User: The target is the YlbF family regulator from an Erysipelotrichaceae bacterium.

Target sequence: MDKIILKAKELKAAIDQTSEMKEYLKNKECLENSQEVIELKHHIANLKAQGKLTEAHNLEEIYHAHPLVNNYELSREALCQLLKTIETIIK

Starting nanobody, numbered sequentially: QVQLQESGGGLVQAGGSLRLSCVASGRSLSDYTMVWFRQAPGKERKFVAAIDRIGPWYAESVKGRFTISRDNAKNTVHLQMNSLKPEDTAVYYCHSYYARLREQYWGKGTQVTVSS

This is the structural model for those sequences.
């Protein structure tokens, strides 16, 4: 195995142990298991398919303020910032 | 057919409080998500607060000042608005949805005016 590839795998393993990755995966799981959020997403998609864009937008505001969605989005951004920091170090 | 009727709007000084009510008729909405939106003159309609079977959630601009609650026996939802600011001035709309049945209903709105 190429030594660079091995080191990359070691870096991924370290990233997986960060609080940022663990929090992101927890919030993603909570979001994906919420039937209420799943049904809201489907309703929004259906309204868009019907061309009812104003109604869809109203529900999208409710969706993005929902605690499960907000927690997921905040933790995803925190993980993205960690990954950008690592990218800056390795150039 | 569901009808939503808001009440409780009015004129209040900054720092004051108002309690809005929305009464539903025609059908029990206990399984619906109940929502308050508001619309300031010349602006888009904006989410304020929602409540479903699990609990409430809020727009960031009103957290800690507004409380949404529901009384399923009276088919009514309330919005307690405390520490009101001039930027809270808007027409407040009651909204309900039930995603599984793809149903949405809107009230006609109640005016809230907060003077400085």
């Amino acid at each position: 195995m190429d030594k660079i590839i091995l080191k990359a795998k070691e870096l991924k393993a370290a990233i997986d142990q960060t609080s940022e990755m663990k929090e992101y995966l927890k919030n993603k799981e909570c979001l994906e298991n919420s039937q209420e959020v799943i049904e809201l997403k489907h309703h929004i998609a259906n309204l868009k398919a019907q061309g009812k864009l104003t109604e869809a937008h109203n529900l999208e505001e409710i969706y993005h303020a929902h605690p499960l969605v907000n927690n997921y989005e905040l933790s995803r951004e925190a993980l993205c910032q960690l990954l950008k920091t690592i990218e800056t170090i390795i150039k | 057919q569901v009808q939503l009727q808001e009440s409780g709007g009015g004129l209040v000084q900054a720092g004051g409080s108002l309690r809005l009510s929305c009464v539903a008729s025609g059908r029990s909405l206990s399984d619906y998500t109940m929502v308050w939106f508001r619309q300031a003159p010349g602006k888009e309609r904006k989410f304020v607060a929602a409540i479903d079977r699990i609990g409430p959630w809020y727009a960031e601009s009103v957290k800690g000042r507004f409380t949404i609650s529901r009384d399923n026996a009276k088919n009514t939802v309330h919005l307690q608005m405390n520490s009101l600011k001039p930027e809270d001035t808007a027409v407040y709309y009651c909204h309900s949805y039930y995603a599984r049945l793809r149903e949405q209903y809107w009230g006609k709105g109640t005016q809230v005016t907060v003077s400085s």

None of these binders has been made or assayed; all structures and binding effects are predictions.

After Q104L, is the nanobody predicted to bind more or less avidly?

Expert: More avidly, it seems. In CDR3, Gln104 rests against the target's His43 and Leu59. Leucine keeps both and adds Leu47 and Glu55, although the binder's Ala99 loses His43. A nonpolar side chain probably suits this leucine-lined patch better than an amide. This candidate becomes the incumbent.

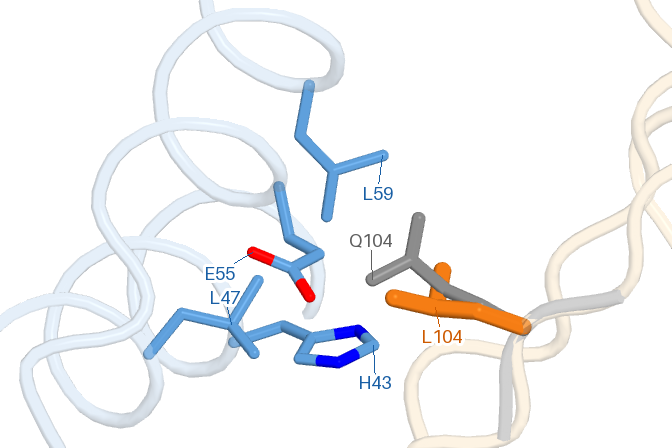
Q104L beside His43, Leu47, Glu55 and Leu59, with the old side chain gray, the new one orange and target residues blue. The close-ups each come from a single predicted structure, whose polar contacts are dashed; only those that persist from model to model count as bonds in the text.

User: Can the D52N variant out-bind the incumbent in the predictions?

Expert: No, it falls short. Asp52 in CDR2 sits near the target's Glu36, which shares its negative charge, and asparagine replaces that pairing with a hydrogen bond. This looks favorable, so the contacts leave the loss unexplained.

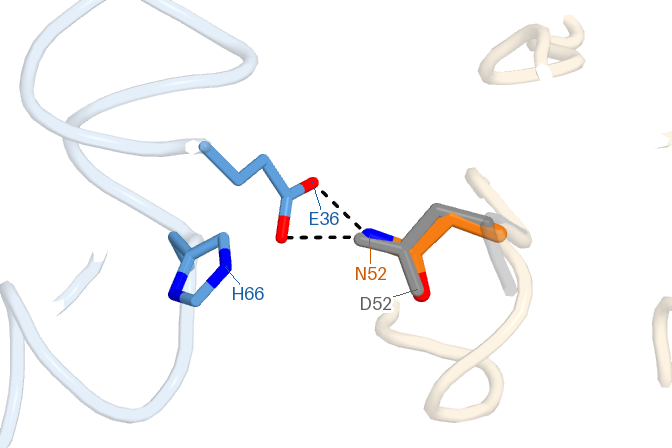
D52N near the target's Glu36 and His66.

User: Is predicted binding stronger or weaker with D52N/Y98S?

Expert: Stronger. Asn52 again hydrogen-bonds to the target's Glu36. In CDR3, Tyr98 has no stable contact, while serine grazes the target's His43; the binder's Arg100 stops packing against Glu39. Since D52N alone loses ground, Y98S appears to make the difference, at least alongside Asn52, though the contacts hardly show why. Both substitutions carry forward.

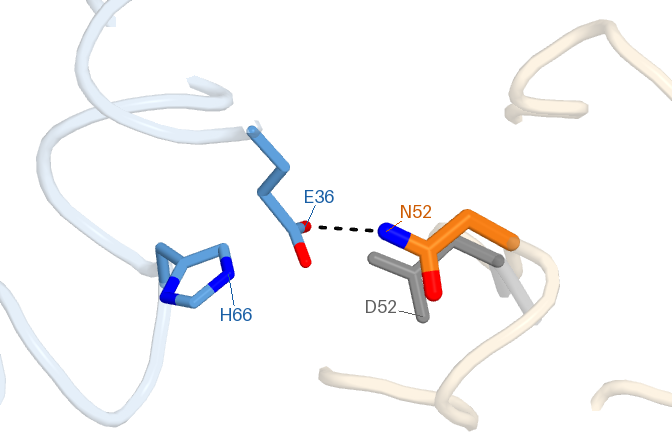
D52N with the target's Glu36 and His66.

User: What is the expected effect of Y32W/L104N?

Expert: It is expected to diminish binding greatly, and no reliable pose emerges. Tyr32 in CDR1 has no lasting target contact, whereas Leu104 lies against the target's His43, Leu47, Glu55 and Leu59. Losing that leucine is the likelier cause, but this pair cannot settle it.

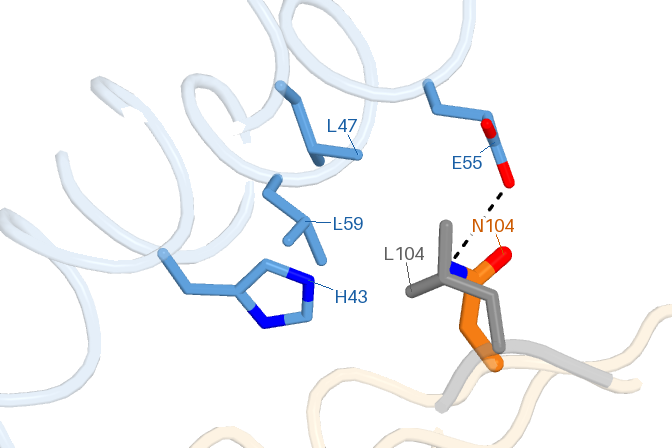
L104N by the target's His43, Leu47, Glu55 and Leu59.

User: Is A99T/R102K predicted to make a worse binder than the incumbent?

Expert: No, it binds about the same. Within CDR3, Thr99 keeps alanine's contact with the target's Glu39 and adds Leu40. Arg102 packs against the target's His43 and Asn46 and hydrogen-bonds to the latter, while lysine only brushes them. The changes may cancel, or neither may matter much. The incumbent stays.

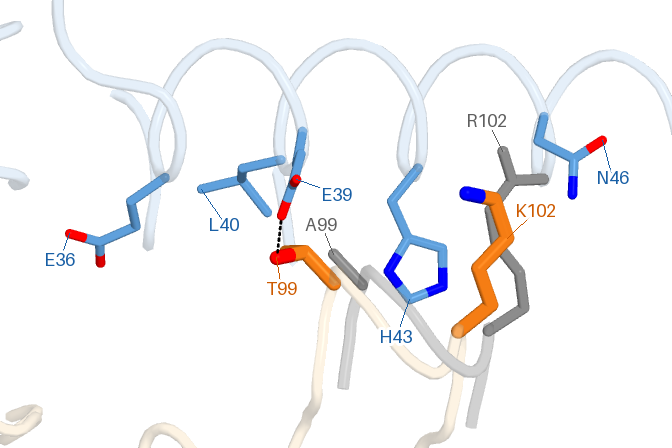
A99T/R102K among the target's Glu36, Glu39, Leu40, His43 and Asn46.

User: Is the V35Q/Y58M variant expected to bind worse?

Expert: Yes, far worse, and in a different pose. Val35 in CDR1 sits against the target's Ile62; glutamine instead meets Ala65 and hydrogen-bonds to its backbone. In CDR2, methionine loses Tyr58's faint contact with Ala65. Disturbing the nonpolar packing around Ile62 is a plausible cause, though neither substitution is isolated.

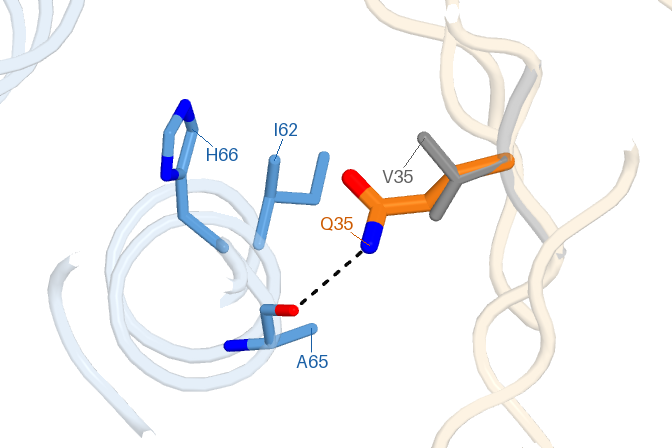
V35Q near the target's Ile62, Ala65 and His66, with the old binder laid onto the new pose.

User: After L104N alone, is modelled binding more or less avid?

Expert: Much less avid, with no dependable pose. This substitution is therefore enough to do the damage without Y32W. Asparagine is about leucine's size but polar, and probably cannot replace its packing against the target's Leu47 and Leu59.

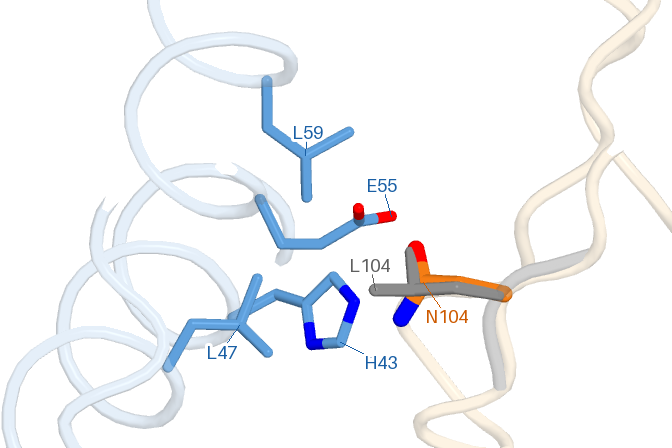
L104N alongside the target's His43, Leu47, Glu55 and Leu59.

User: Is the R102E variant predicted to out-bind the incumbent?

Expert: No, it ties. Like arginine, glutamate lies against the target's His43 and Asn46 and hydrogen-bonds to Asn46. Reversing the charge makes no evident difference, which suggests charge matters little here. Arg102 stays.

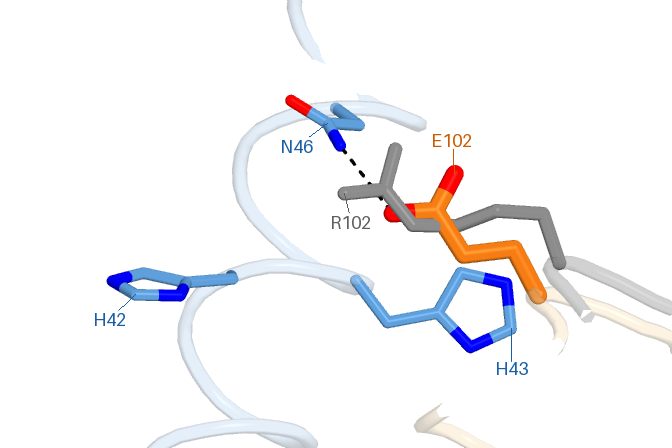
R102E beside the target's His42, His43 and Asn46.

User: Stronger or weaker: which describes the predicted binding of I54L/L104F?

Expert: Weaker, by a wide margin. Position 54 in CDR2 only skims the target's Glu36 with either side chain. Phe104 retains the target's Glu55 but loses His43, Leu47 and Leu59. The ring may be too bulky for leucine's place, although I54L could contribute.

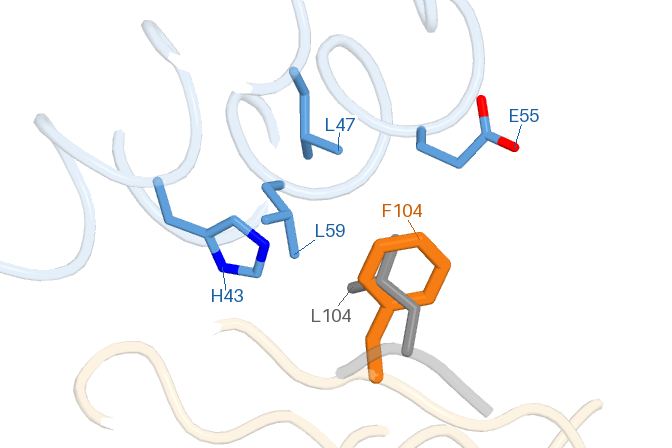
L104F with the target's His43, Leu47, Glu55 and Leu59.

User: What effect should Y58L/L104F have on binding?

Expert: It is expected to weaken it sharply. Leu58 loses tyrosine's light touch on the target's Ala65, and Phe104 reaches His43 and Glu55 but neither leucine. The binder's Trp57 leaves Ile62 and hydrogen-bonds to the Ala65 backbone instead. New contacts from its Thr33 to Glu36 and Ala99 to Leu40 do not compensate. Two large losses now share Phe104, which implicates it without isolating it.

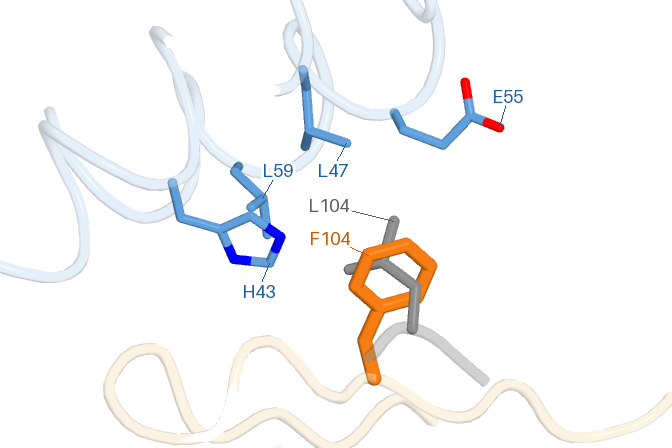
L104F near the target's His43, Leu47, Glu55 and Leu59.

User: Does A50W/Y97G leave a worse binder in the predictions?

Expert: Yes, a far worse one, with no trustworthy pose. Ala50 in CDR2 just reaches the target's Ile62, and Tyr97 in CDR3 covers Leu40, Leu59 and Ile62. Tryptophan may crowd the interface, while glycine removes the ring from that hydrophobic patch. Either could be responsible.

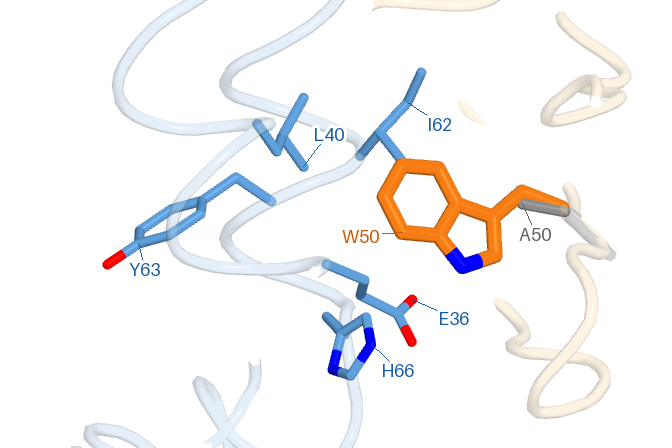
A50W near the target's Glu36, Leu40, Ile62, Tyr63 and His66, with the variant laid onto the earlier design's pose.

User: Is the Y97F variant predicted to bind worse?

Expert: Yes, worse. Phenylalanine touches the same target residues as tyrosine: Leu40, Leu59 and Ile62. The missing hydroxyl apparently matters, but these contacts do not reveal how.

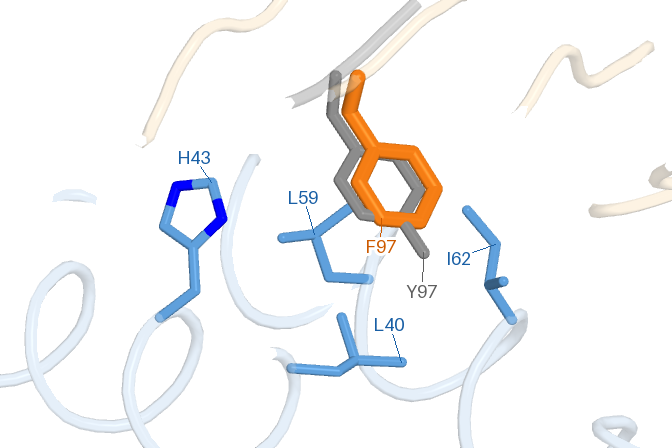
Y97F among the target's Leu40, His43, Leu59 and Ile62.

User: After Y97F/R102P, should the nanobody bind more or less avidly?

Expert: Far less avidly, the prediction suggests, and no convincing pose is found. Y97F alone keeps its packing and costs less, so proline seems to add harm. It cannot supply Arg102's hydrogen bond to the target's Asn46, but the lysine variant ties without that bond. Proline's constraint on the CDR3 backbone is a likelier explanation.

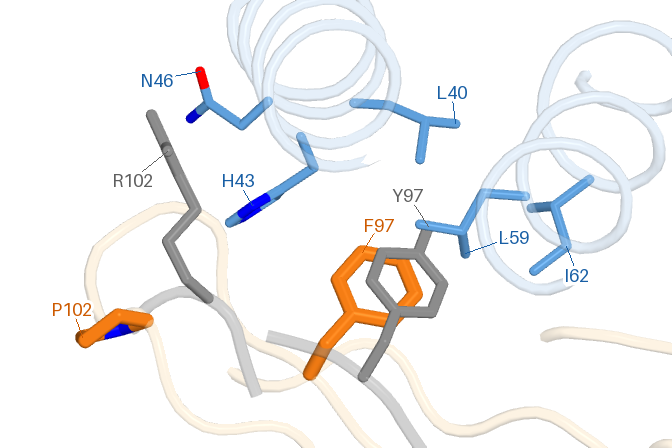
Y97F/R102P by the target's Leu40, His43, Asn46, Leu59 and Ile62.

User: Can the G55I variant beat the incumbent's predicted binding?

Expert: Yes, it can. Gly55 in CDR2 makes no consistent contact, while isoleucine lightly touches the target's Pro67. The binder's Asn52 also now packs against Glu36. With so little direct contact, part of the gain may come from steadying the loop. This is the new incumbent.

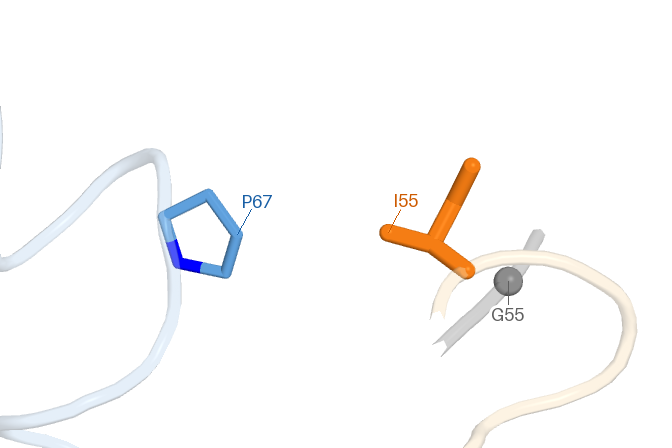
G55I beside the target's Pro67.

User: Is binding computed to be stronger or weaker with Y97S/A99S?

Expert: Much weaker, and the nanobody docks differently. Ser97 meets the target's Ala65 in place of Leu40, Leu59 and Ile62. Ser99 holds no steady contact, where alanine touches Glu39 and His43. Serine is probably too small and polar to replace Tyr97, though the two effects are not separated.

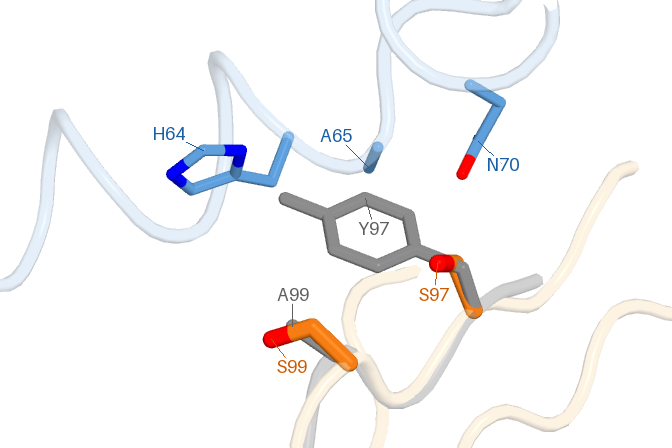
Y97S/A99S with the target's His64, Ala65 and Asn70, the old binder laid onto the new pose.

User: In short, what is W57F expected to do?

Expert: It is expected to reduce binding greatly. Trp57 in CDR2 lies across the target's Ile62, Ala65, His66 and Pro67 and hydrogen-bonds to the Ile62 backbone. Phenylalanine keeps that packing but has no ring NH to donate. The lost bond probably explains much of the drop, perhaps along with the smaller ring.

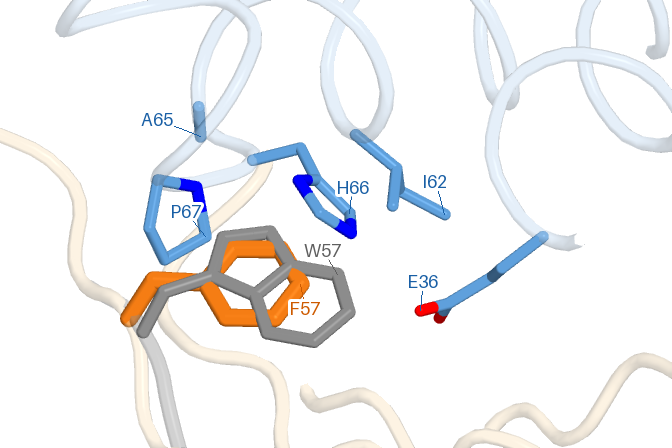
W57F near the target's Glu36, Ile62, Ala65, His66 and Pro67.

User: Is the modelled binder worse than the incumbent after A99S/L104I?

Expert: No, it binds better. Ser99 keeps alanine's contacts with the target's Glu39 and His43 and adds a hydrogen bond to His43. Ile104 holds His43, Glu55 and Leu59 but gives up Leu47, and the binder's Arg102 loses its bond to Asn46. The new hydrogen bond or isoleucine's shape could help; neither can take sole credit. Both carry forward.

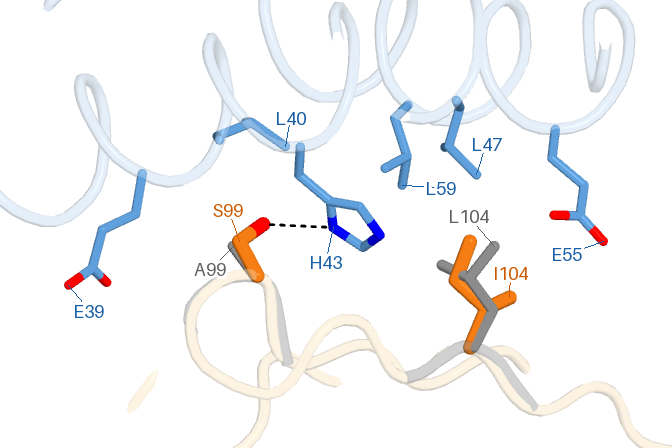
A99S/L104I among the target's Glu39, Leu40, His43, Leu47, Glu55 and Leu59.

User: Is the W57N/H95V variant going to bind worse, as predicted?

Expert: Yes, far worse, and the pose shifts. Asn57 keeps the target's Pro67 and hydrogen-bonds to Asn70 and the Ala65 backbone, but abandons Ile62. In CDR3, His95 grazes Leu59 and Ile62, and valine only Ile62. The binder's Val35 and Phe37 also leave Ile62, and Phe37 trades Asn58 for Glu61, while its Thr33 gains Glu36 and His66. The new bonds seem a poor exchange for the grip on Ile62, although H95V may share the blame.

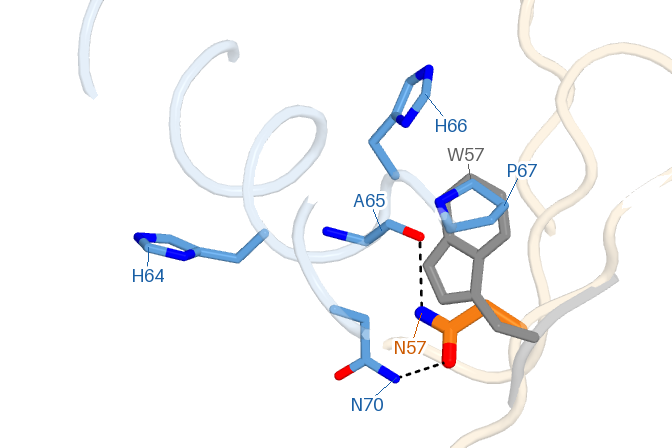
W57N with the target's His64, Ala65, His66, Pro67 and Asn70, the old binder laid onto the new pose.

User: Which design comes out best, and what does this target want?

Expert: The best carries D52N/G55I/Y98S/A99S/Q104I. It is predicted to bind far better than the start, with a confidently modelled interface.

Final sequence: QVQLQESGGGLVQAGGSLRLSCVASGRSLSDYTMVWFRQAPGKERKFVAAINRIIPWYAESVKGRFTISRDNAKNTVHLQMNSLKPEDTAVYYCHSYSSRLREIYWGKGTQVTVSS

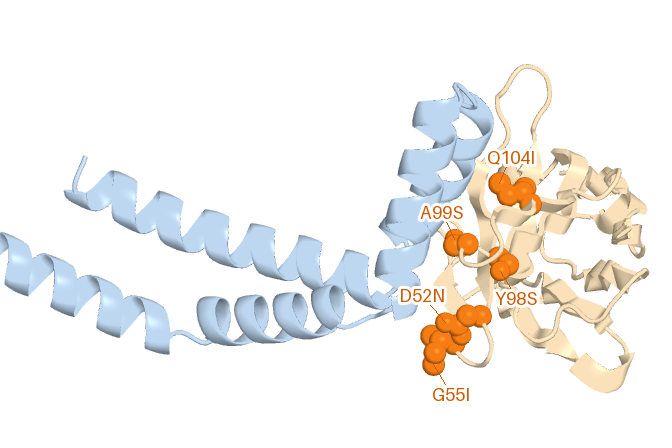
The final complex, with the target pale blue, the binder pale orange and side chains that differ from the start as orange spheres.

The predictions favor hydrophobic cover for the target's helical surface around Ile62, supplied by the binder's Val35, Phe37, Phe47, Trp57 and Tyr97. They prefer tryptophan at 57, bonded to the Ile62 backbone, and tyrosine at 97, over Leu40 and Leu59; even phenylalanine falls short at both. In the framework, Phe47 makes a backbone hydrogen bond with the target's Glu61, and Trp106 rests on Asn58.

At binder position 104, they favor a branched aliphatic side chain against the target's His43 and Leu59. Isoleucine helps at 55, while Asn52 is favored together with Ser98, and Ser99 together with Ile104. Position 102 tolerates either charge.

They disfavor asparagine at 104, and probably phenylalanine there, proline at 102 and small residues at 97. Candidates that gain hydrogen bonds while loosening their hold on the target's Ile62 fare poorly.